Editing a minibinder against a bacterial GDP-mannose pyrophosphatase

The binder covers a strip near the N-terminus of a bacterial GDP-mannose pyrophosphatase, made of beta strand and adjoining loops. This surface mixes arginines, small polar side chains and hydrophobic spots, and it exposes backbone groups for hydrogen bonding. All structures and outcomes here are computed, and none has been checked by experiment.

Target sequence: MMPRILSRHIIHTTPWLRLIEKVVELHPGKNDESFYCITQPAYVSVMTQLEDGKIALVNQFRPCVEEYTWEFPGGTVDQGESPAEAAKREVEEETGLIVRELIYLGKHHPDTGRLQIDSHSFFARAAVAGNTAQAEQGLTVKHVTVENLNRMILSGEFKTQLHLGVYAVVLLRGIVLKGS

Starting binder, 73 residues: SKPKELGIALGEALVAELKGAGATIDDVDDAMDEVLEEADKLIAKAGKKEAWDIIETAKHAYNKLDEFRQTLN

A model of the two together, with the target as the first chain:
Amino acid sequence: MMPRILSRHIIHTTPWLRLIEKVVELHPGKNDESFYCITQPAYVSVMTQLEDGKIALVNQFRPCVEEYTWEFPGGTVDQGESPAEAAKREVEEETGLIVRELIYLGKHHPDTGRLQIDSHSFFARAAVAGNTAQAEQGLTVKHVTVENLNRMILSGEFKTQLHLGVYAVVLLRGIVLKGS
Amino acid sequence: SKPKELGIALGEALVAELKGAGATIDDVDDAMDEVLEEADKLIAKAGKKEAWDIIETAKHAYNKLDEFRQTLN
């Protein structure tokens, strides 16, 4: 028999995230248990390769971990927007690149123990804009070779675990990365 | 507060409709999801103070629906 969700109670909320207590019957005849989940709008993560084979990375301060982190482009899906539309928009807004091709990699769970958030993973091929490419809103952008990305991962300089999962799926699908 | 009173009233109205329709737990789950989806749509168009009122209203309606849901367990 499947476990039963007996209750979903919002403990605290802001306009952007909710803390929910779920009371769960994991095993019939046993005491119910409380689990605490954070929910937010859906998220997109986009491993982005330029025509010269380099991967676009963004760097920003993440208050939750109190660090500047290197990440793939991404962000929250807006109301009325599909995950694919959000992926294109976030790459273009954050990096100034033009998305030429977008490949959907799947819906993934960022943290099944705590986060009720759908994360949609993508791979994109992009080109430098003919005019000025610009990082906006306090982001730093850098283009790295695949070899340098791998070095950053192995050294711990690239720590964003969700994006390690995106990269793994890119490799497993046999998506050909130029220049590596 | 006005958002709390409105949320409770909305939740009670939704519960009454679901009871009258002989709703299942799945129907209540759908209604709870719809409360949050509609709140998100309204928040996308709202100013800051309005957004806080909207989600507070939604919280109370959602929790009222959950109270009813618990009776169907």

The binder's helix 3 runs along the target from W16 back to I5, while helix 2 reaches the target's R8, P15, R18 and Q79. Every edit is in the binder, and each round builds on the parent sequence, meaning the best design so far.

Round 1 is K4E/D66N. K4, in helix 1, has no steady target contact, while D66, in helix 3, rests on target S7 and R8 and hydrogen bonds to the R8 backbone. The modelled interaction gets stronger, and both edits are kept. N66 preserves those contacts and adds a hydrogen bond to S7. That may explain the gain, though E4, still without a steady contact, could contribute indirectly.

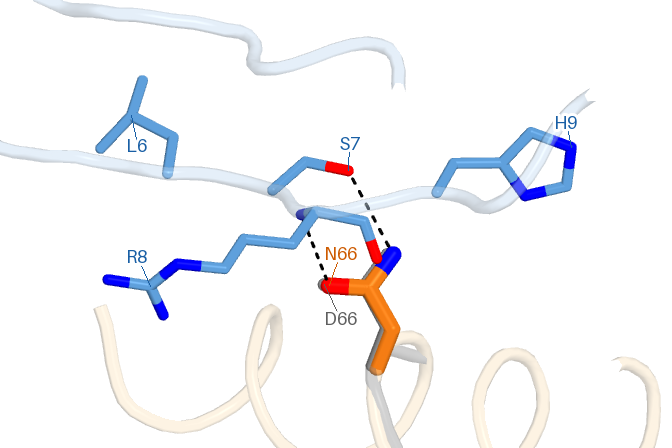
D66N beside target S7 and R8, with the old side chain gray, the new one orange and target residues blue. Dashes in these pictures mark polar contacts in a single prediction; the text goes by what most predictions agree on, which may be fewer bonds.

Round 2 tries D40E/A51H/N73Q. D40, in helix 2, forms a salt bridge with target R18, and A51, in helix 3, sits against target P15. The terminal N73 touches target L6 and hydrogen bonds to its backbone. The calculation strongly disfavors this set, so the parent stays. E40 and Q73 reproduce the old contacts, but H51 only grazes P15, and binder I43 loses that proline. Histidine may be too bulky there.

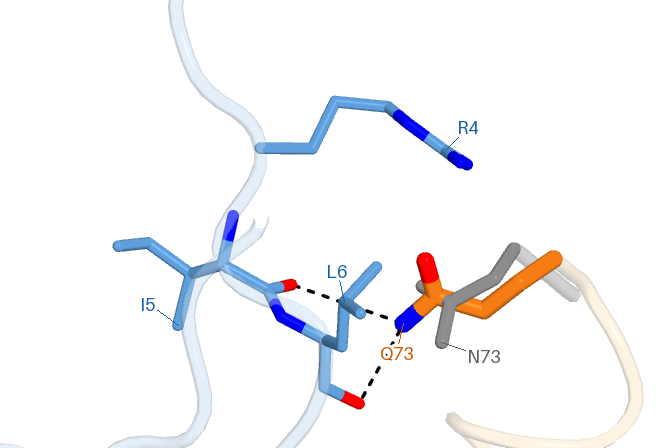
N73Q beside target R4, I5 and L6.

In round 3 the edits are K41E/R69K. K41, in helix 2, leans on target Q79. R69, in helix 3, hydrogen bonds to the backbone of target I5, despite lying near the like charge of target R8. The modelled interaction is much weaker, and the pair is dropped. No reliable docked arrangement emerges, so either the charge reversal or the loss of arginine's broad hydrogen-bonding group could be responsible.

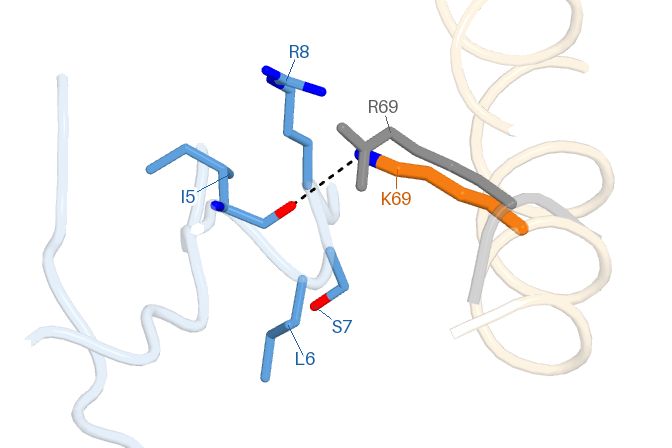
R69K beside target I5, L6, S7 and R8.

Round 4 combines D40Y/W52Y/N66D. D40 pairs with target R18, N66 bonds to target S7 and R8, and W52, in helix 3, covers target T14, P15 and W16. This variant is heavily disfavored by the calculation and set aside. Y40 hydrogen bonds to R18 and the P15 backbone but cannot make a salt bridge. The smaller Y52 misses T14, D66 lacks the S7 hydrogen bond, and binder I43 leaves P15. These losses may add up.

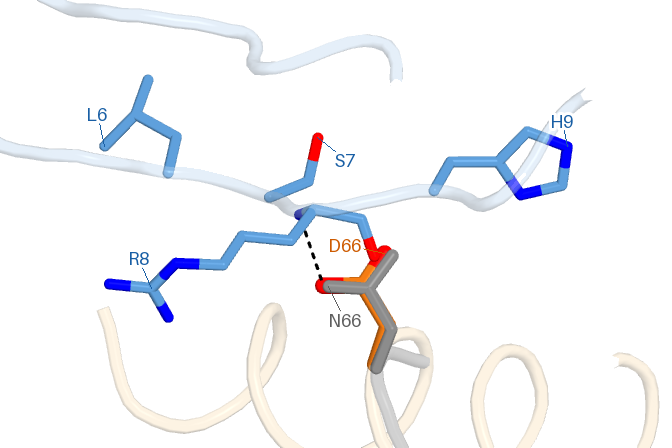
N66D beside target S7, R8 and H9.

Round 5 makes A51L/R69E, replacing the alanine against target P15 and the arginine bonded to the target's I5 backbone. Predicted binding falls sharply, and neither edit survives. The model cannot place the binder with confidence. Glutamate might seem attractive near target R8, but it cannot donate a hydrogen bond to a backbone carbonyl. Leucine may also crowd P15.

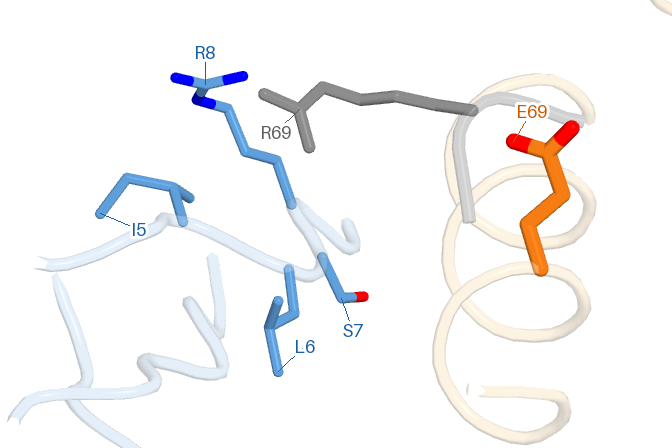
R69E overlaid on the parent's pose, near target I5 and R8.

Round 6 is L36E/K59D/N66R. L36, in helix 2, lies against target R18, K59, in helix 3, spans target I10 and T13, and N66 engages target S7 and R8. The modelled interaction gets far weaker, leaving the parent unchanged. With no dependable pose, the cause is uncertain. Plausibly the acids remove useful nonpolar packing, while the new arginine repels R8.

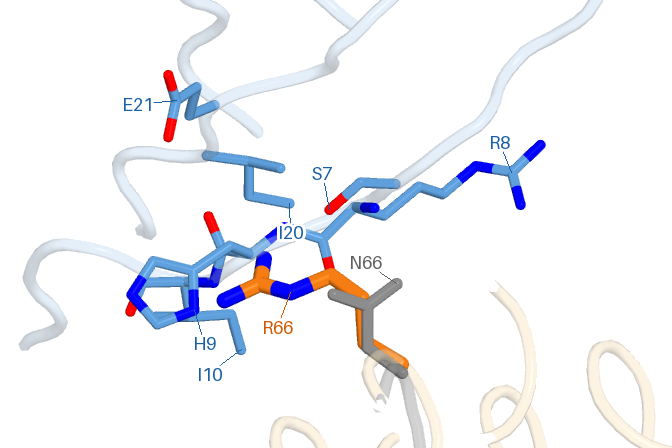
N66R overlaid on the parent's pose, near target S7, R8 and H9.

Round 7 tests D40S alone, at the salt bridge to target R18. The calculation disfavors it by a wide margin, and D40 stays. The binder no longer settles into a convincing position. Serine is short and uncharged, so this single edit suggests that the charge pair is an important anchor.

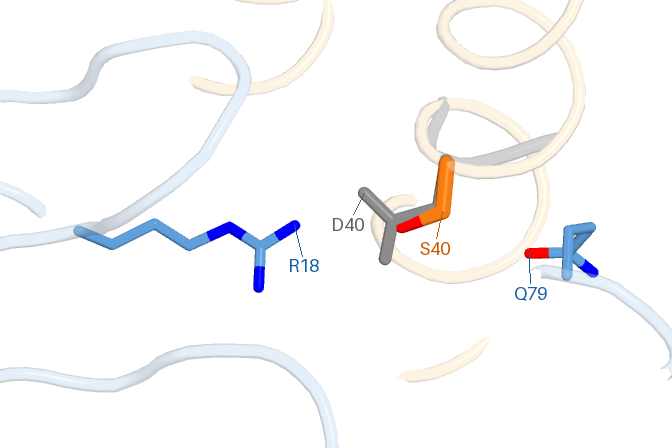
D40S overlaid on the parent's pose, near target R18 and Q79.

Round 8 brings D40E/I55V/Y62F. D40 pairs with target R18. In helix 3, I55 contacts target T13, T14 and P15, and Y62 lies over target R8 and I10. The calculation favors the trio, which becomes the parent sequence. Each new residue keeps its predecessor's partners, although binder I43 loses P15. The contacts do not explain the gain, but they show that glutamate can make the salt bridge and that the ring packs without its hydroxyl.

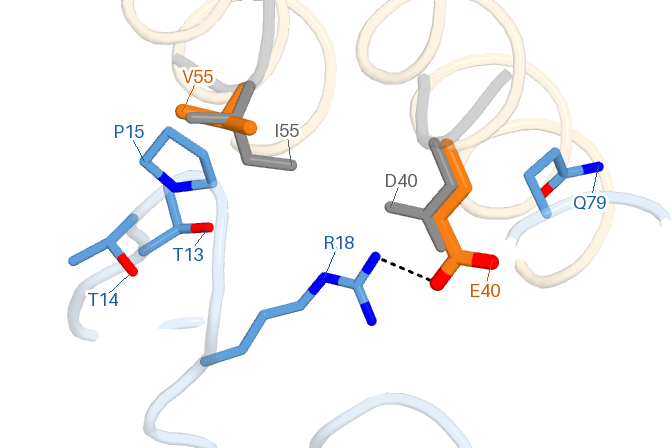
I55V and D40E beside target T13, T14, P15 and R18.

Round 9 changes the end of helix 3 with N66D/R69Y/Q70E. N66 bonds to target S7 and R8, R69 bonds to the target's I5 backbone, and Q70 touches S7. The modelled interaction gets weaker, so the edits are discarded. D66 loses the S7 hydrogen bond, while E70 still touches S7. Y69 keeps the I5 bond, packs against target L6 and hydrogen bonds to R8, and binder N73 gains a bond to target R4. The added contacts do not translate into a better prediction.

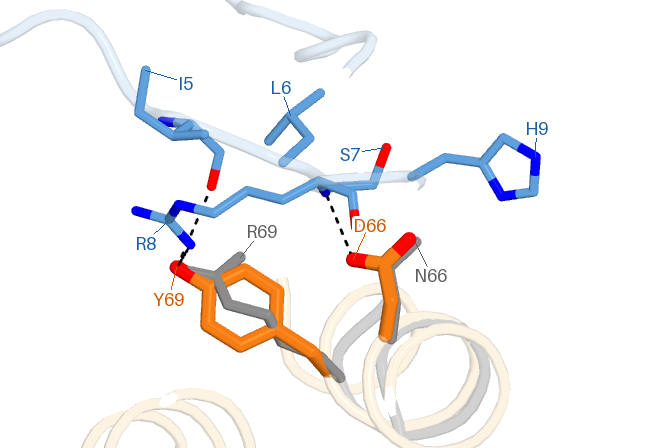
N66D and R69Y beside target I5, L6, S7 and R8.

Round 10 is L36F, at the leucine resting on target R18. Predicted binding is essentially unchanged, and the parent keeps leucine. F36 reaches target I10 as well as R18, so there seems to be room for a larger hydrophobic group, with no clear reward.

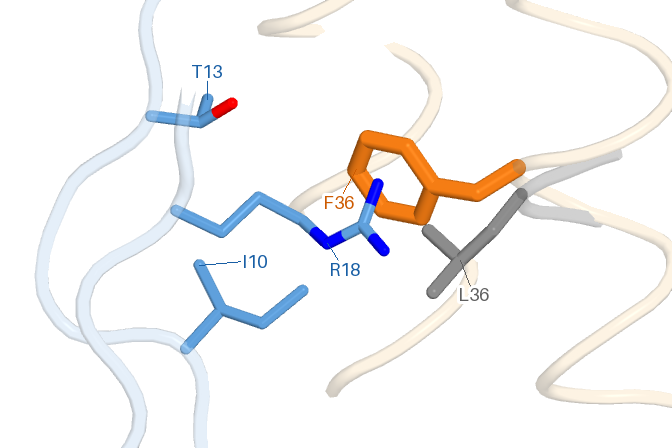
L36F beside target I10, T13 and R18.

Round 11 tries W52L/K59W/F62Q along helix 3. W52 covers target T14 through W16, K59 meets target I10 and T13, and F62 sits on target R8 and I10. A much weaker modelled interaction results, and the set is rejected. No trustworthy pose is found. Removing the existing aromatic rings while inserting a bulky one between them probably disrupts the fit, though the effects cannot be separated.

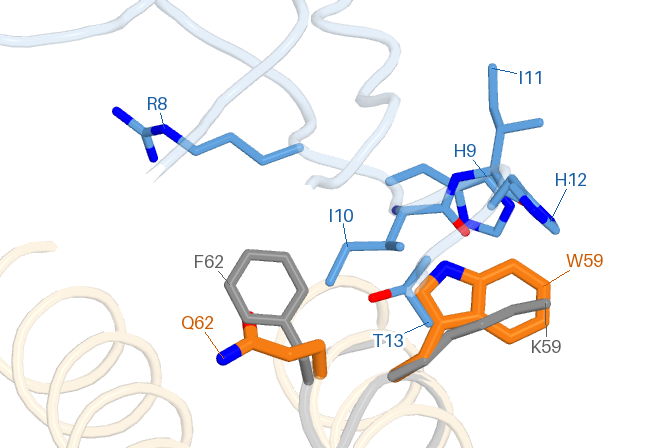
K59W and F62Q overlaid on the parent's pose, near target R8, I10 and T13.

Round 12 makes Q70K, where glutamine touches target S7. The modelled interaction strengthens, and K70 joins the parent sequence. This edit earns the credit alone, yet lysine simply touches the same serine, so the contacts leave the reason open.

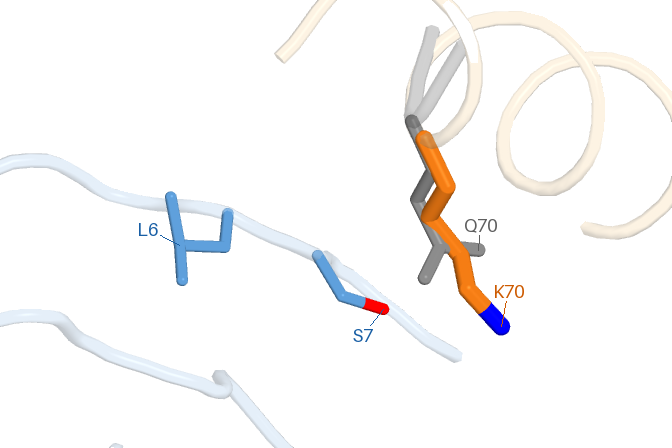
Q70K beside target L6 and S7.

Round 13 is E40D/V55A/N73Q. E40 pairs with target R18, V55 contacts target T13 through P15, and N73 holds target L6. These edits are favored by the calculation and carried forward. D40 keeps the salt bridge, Q73 keeps the L6 packing and backbone bond, and A55 only brushes its neighbors. Close packing at 55 therefore seems dispensable, though the gain is unexplained. With both E40 and Q73 now seen in improved designs, A51H becomes the main suspect in round 2.

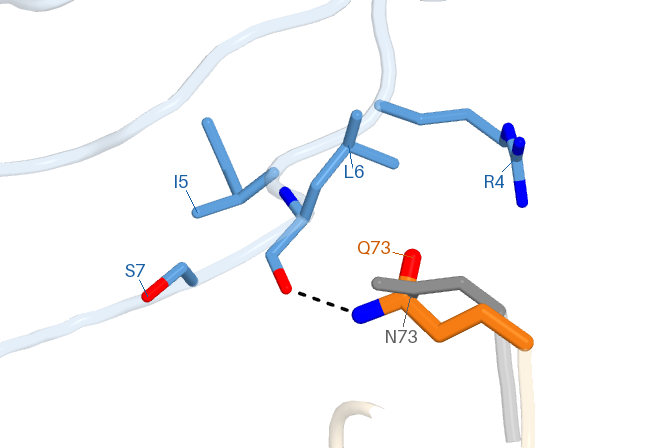
N73Q beside target R4, L6 and S7.

Round 14 restores starting residues with F62Y/N66D. F62 lies on target R8 and I10, and N66 bonds to target S7 and R8. The calculation shows no real preference, so the parent stands. Y62 packs as before, and this time D66 also hydrogen bonds to S7. That bond apparently depends on context and does not require the amide.

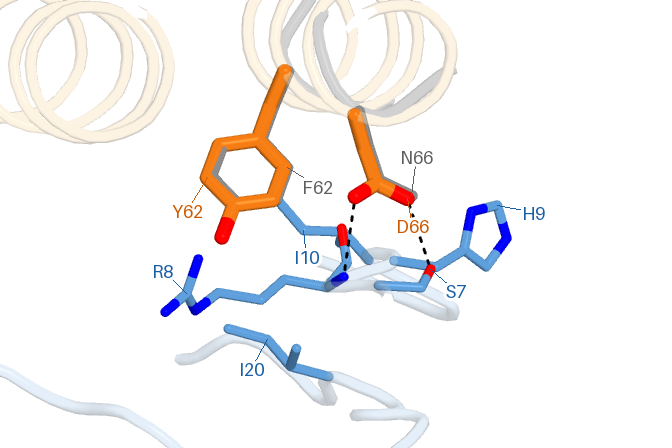
N66D and F62Y beside target S7, R8 and I10.

Round 15 combines N63V/R69K/Q73Y. N63, in helix 3, packs against target H9 and I10 and hydrogen bonds to H9 and the I10 backbone. R69 bonds to the target's I5 backbone and Q73 to its L6 backbone. The modelled interaction weakens greatly, and the edits are left out. V63 hardly reaches H9, while K69 keeps the I5 bond. Y73 packs against target R4 and L6 and bonds to the I5 backbone instead. Binder D29 and D33 gain polar contacts with target R8, but these apparently cannot offset the changes, of which losing N63's hydrogen bonds is the likeliest cause.

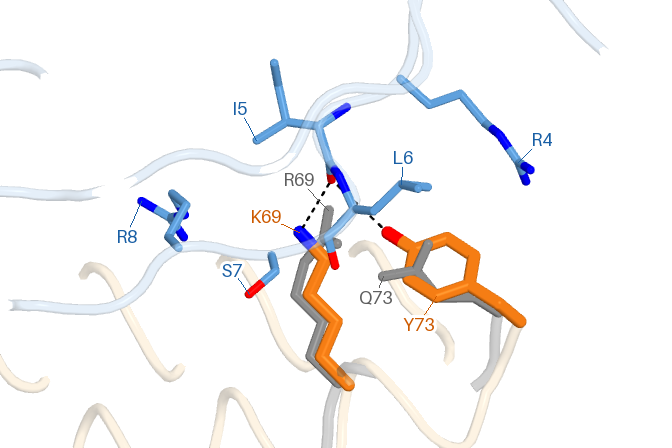
Q73Y and R69K beside target R4, I5, L6 and R8.

The best design overall comes from round 13 and differs from the start by K4E/I55A/Y62F/D66N/Q70K/N73Q. Its predicted interaction is far stronger, and its interface is modelled with confidence.

Final binder: SKPEELGIALGEALVAELKGAGATIDDVDDAMDEVLEEADKLIAKAGKKEAWDIAETAKHAFNKLNEFRKTLQ

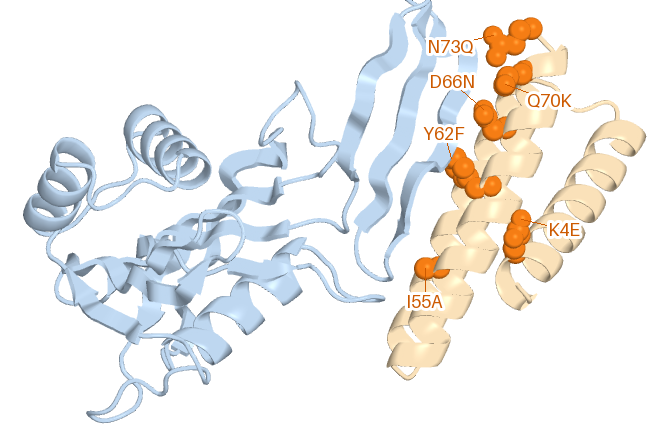
The final complex, with the target pale blue, the binder pale orange and side chains changed from the start as orange spheres.

For this target, the predictions favor an acid at binder position 40, aspartate or glutamate, to pair with target R18. Binder D29 similarly pairs with target R8, though it is never edited. Along the target's strand, they favor hydrogen-bonding side chains: N63 for H9 and I10, asparagine or aspartate at 66 for S7 and R8, R69 for I5, and glutamine or asparagine at 73 for L6. Lysine is preferred over glutamine at 70.

The favored packing uses binder W52 over the target's P15 loop, small residues at 51 and 55, K59 and an aromatic ring at 62 around target I10, and leucine or phenylalanine at 36. Above all, the calculations argue against losing the acid at 40. They also caution against enlarging A51, replacing W52 or R69, and making 63 nonpolar, although those warnings come only from combined edits.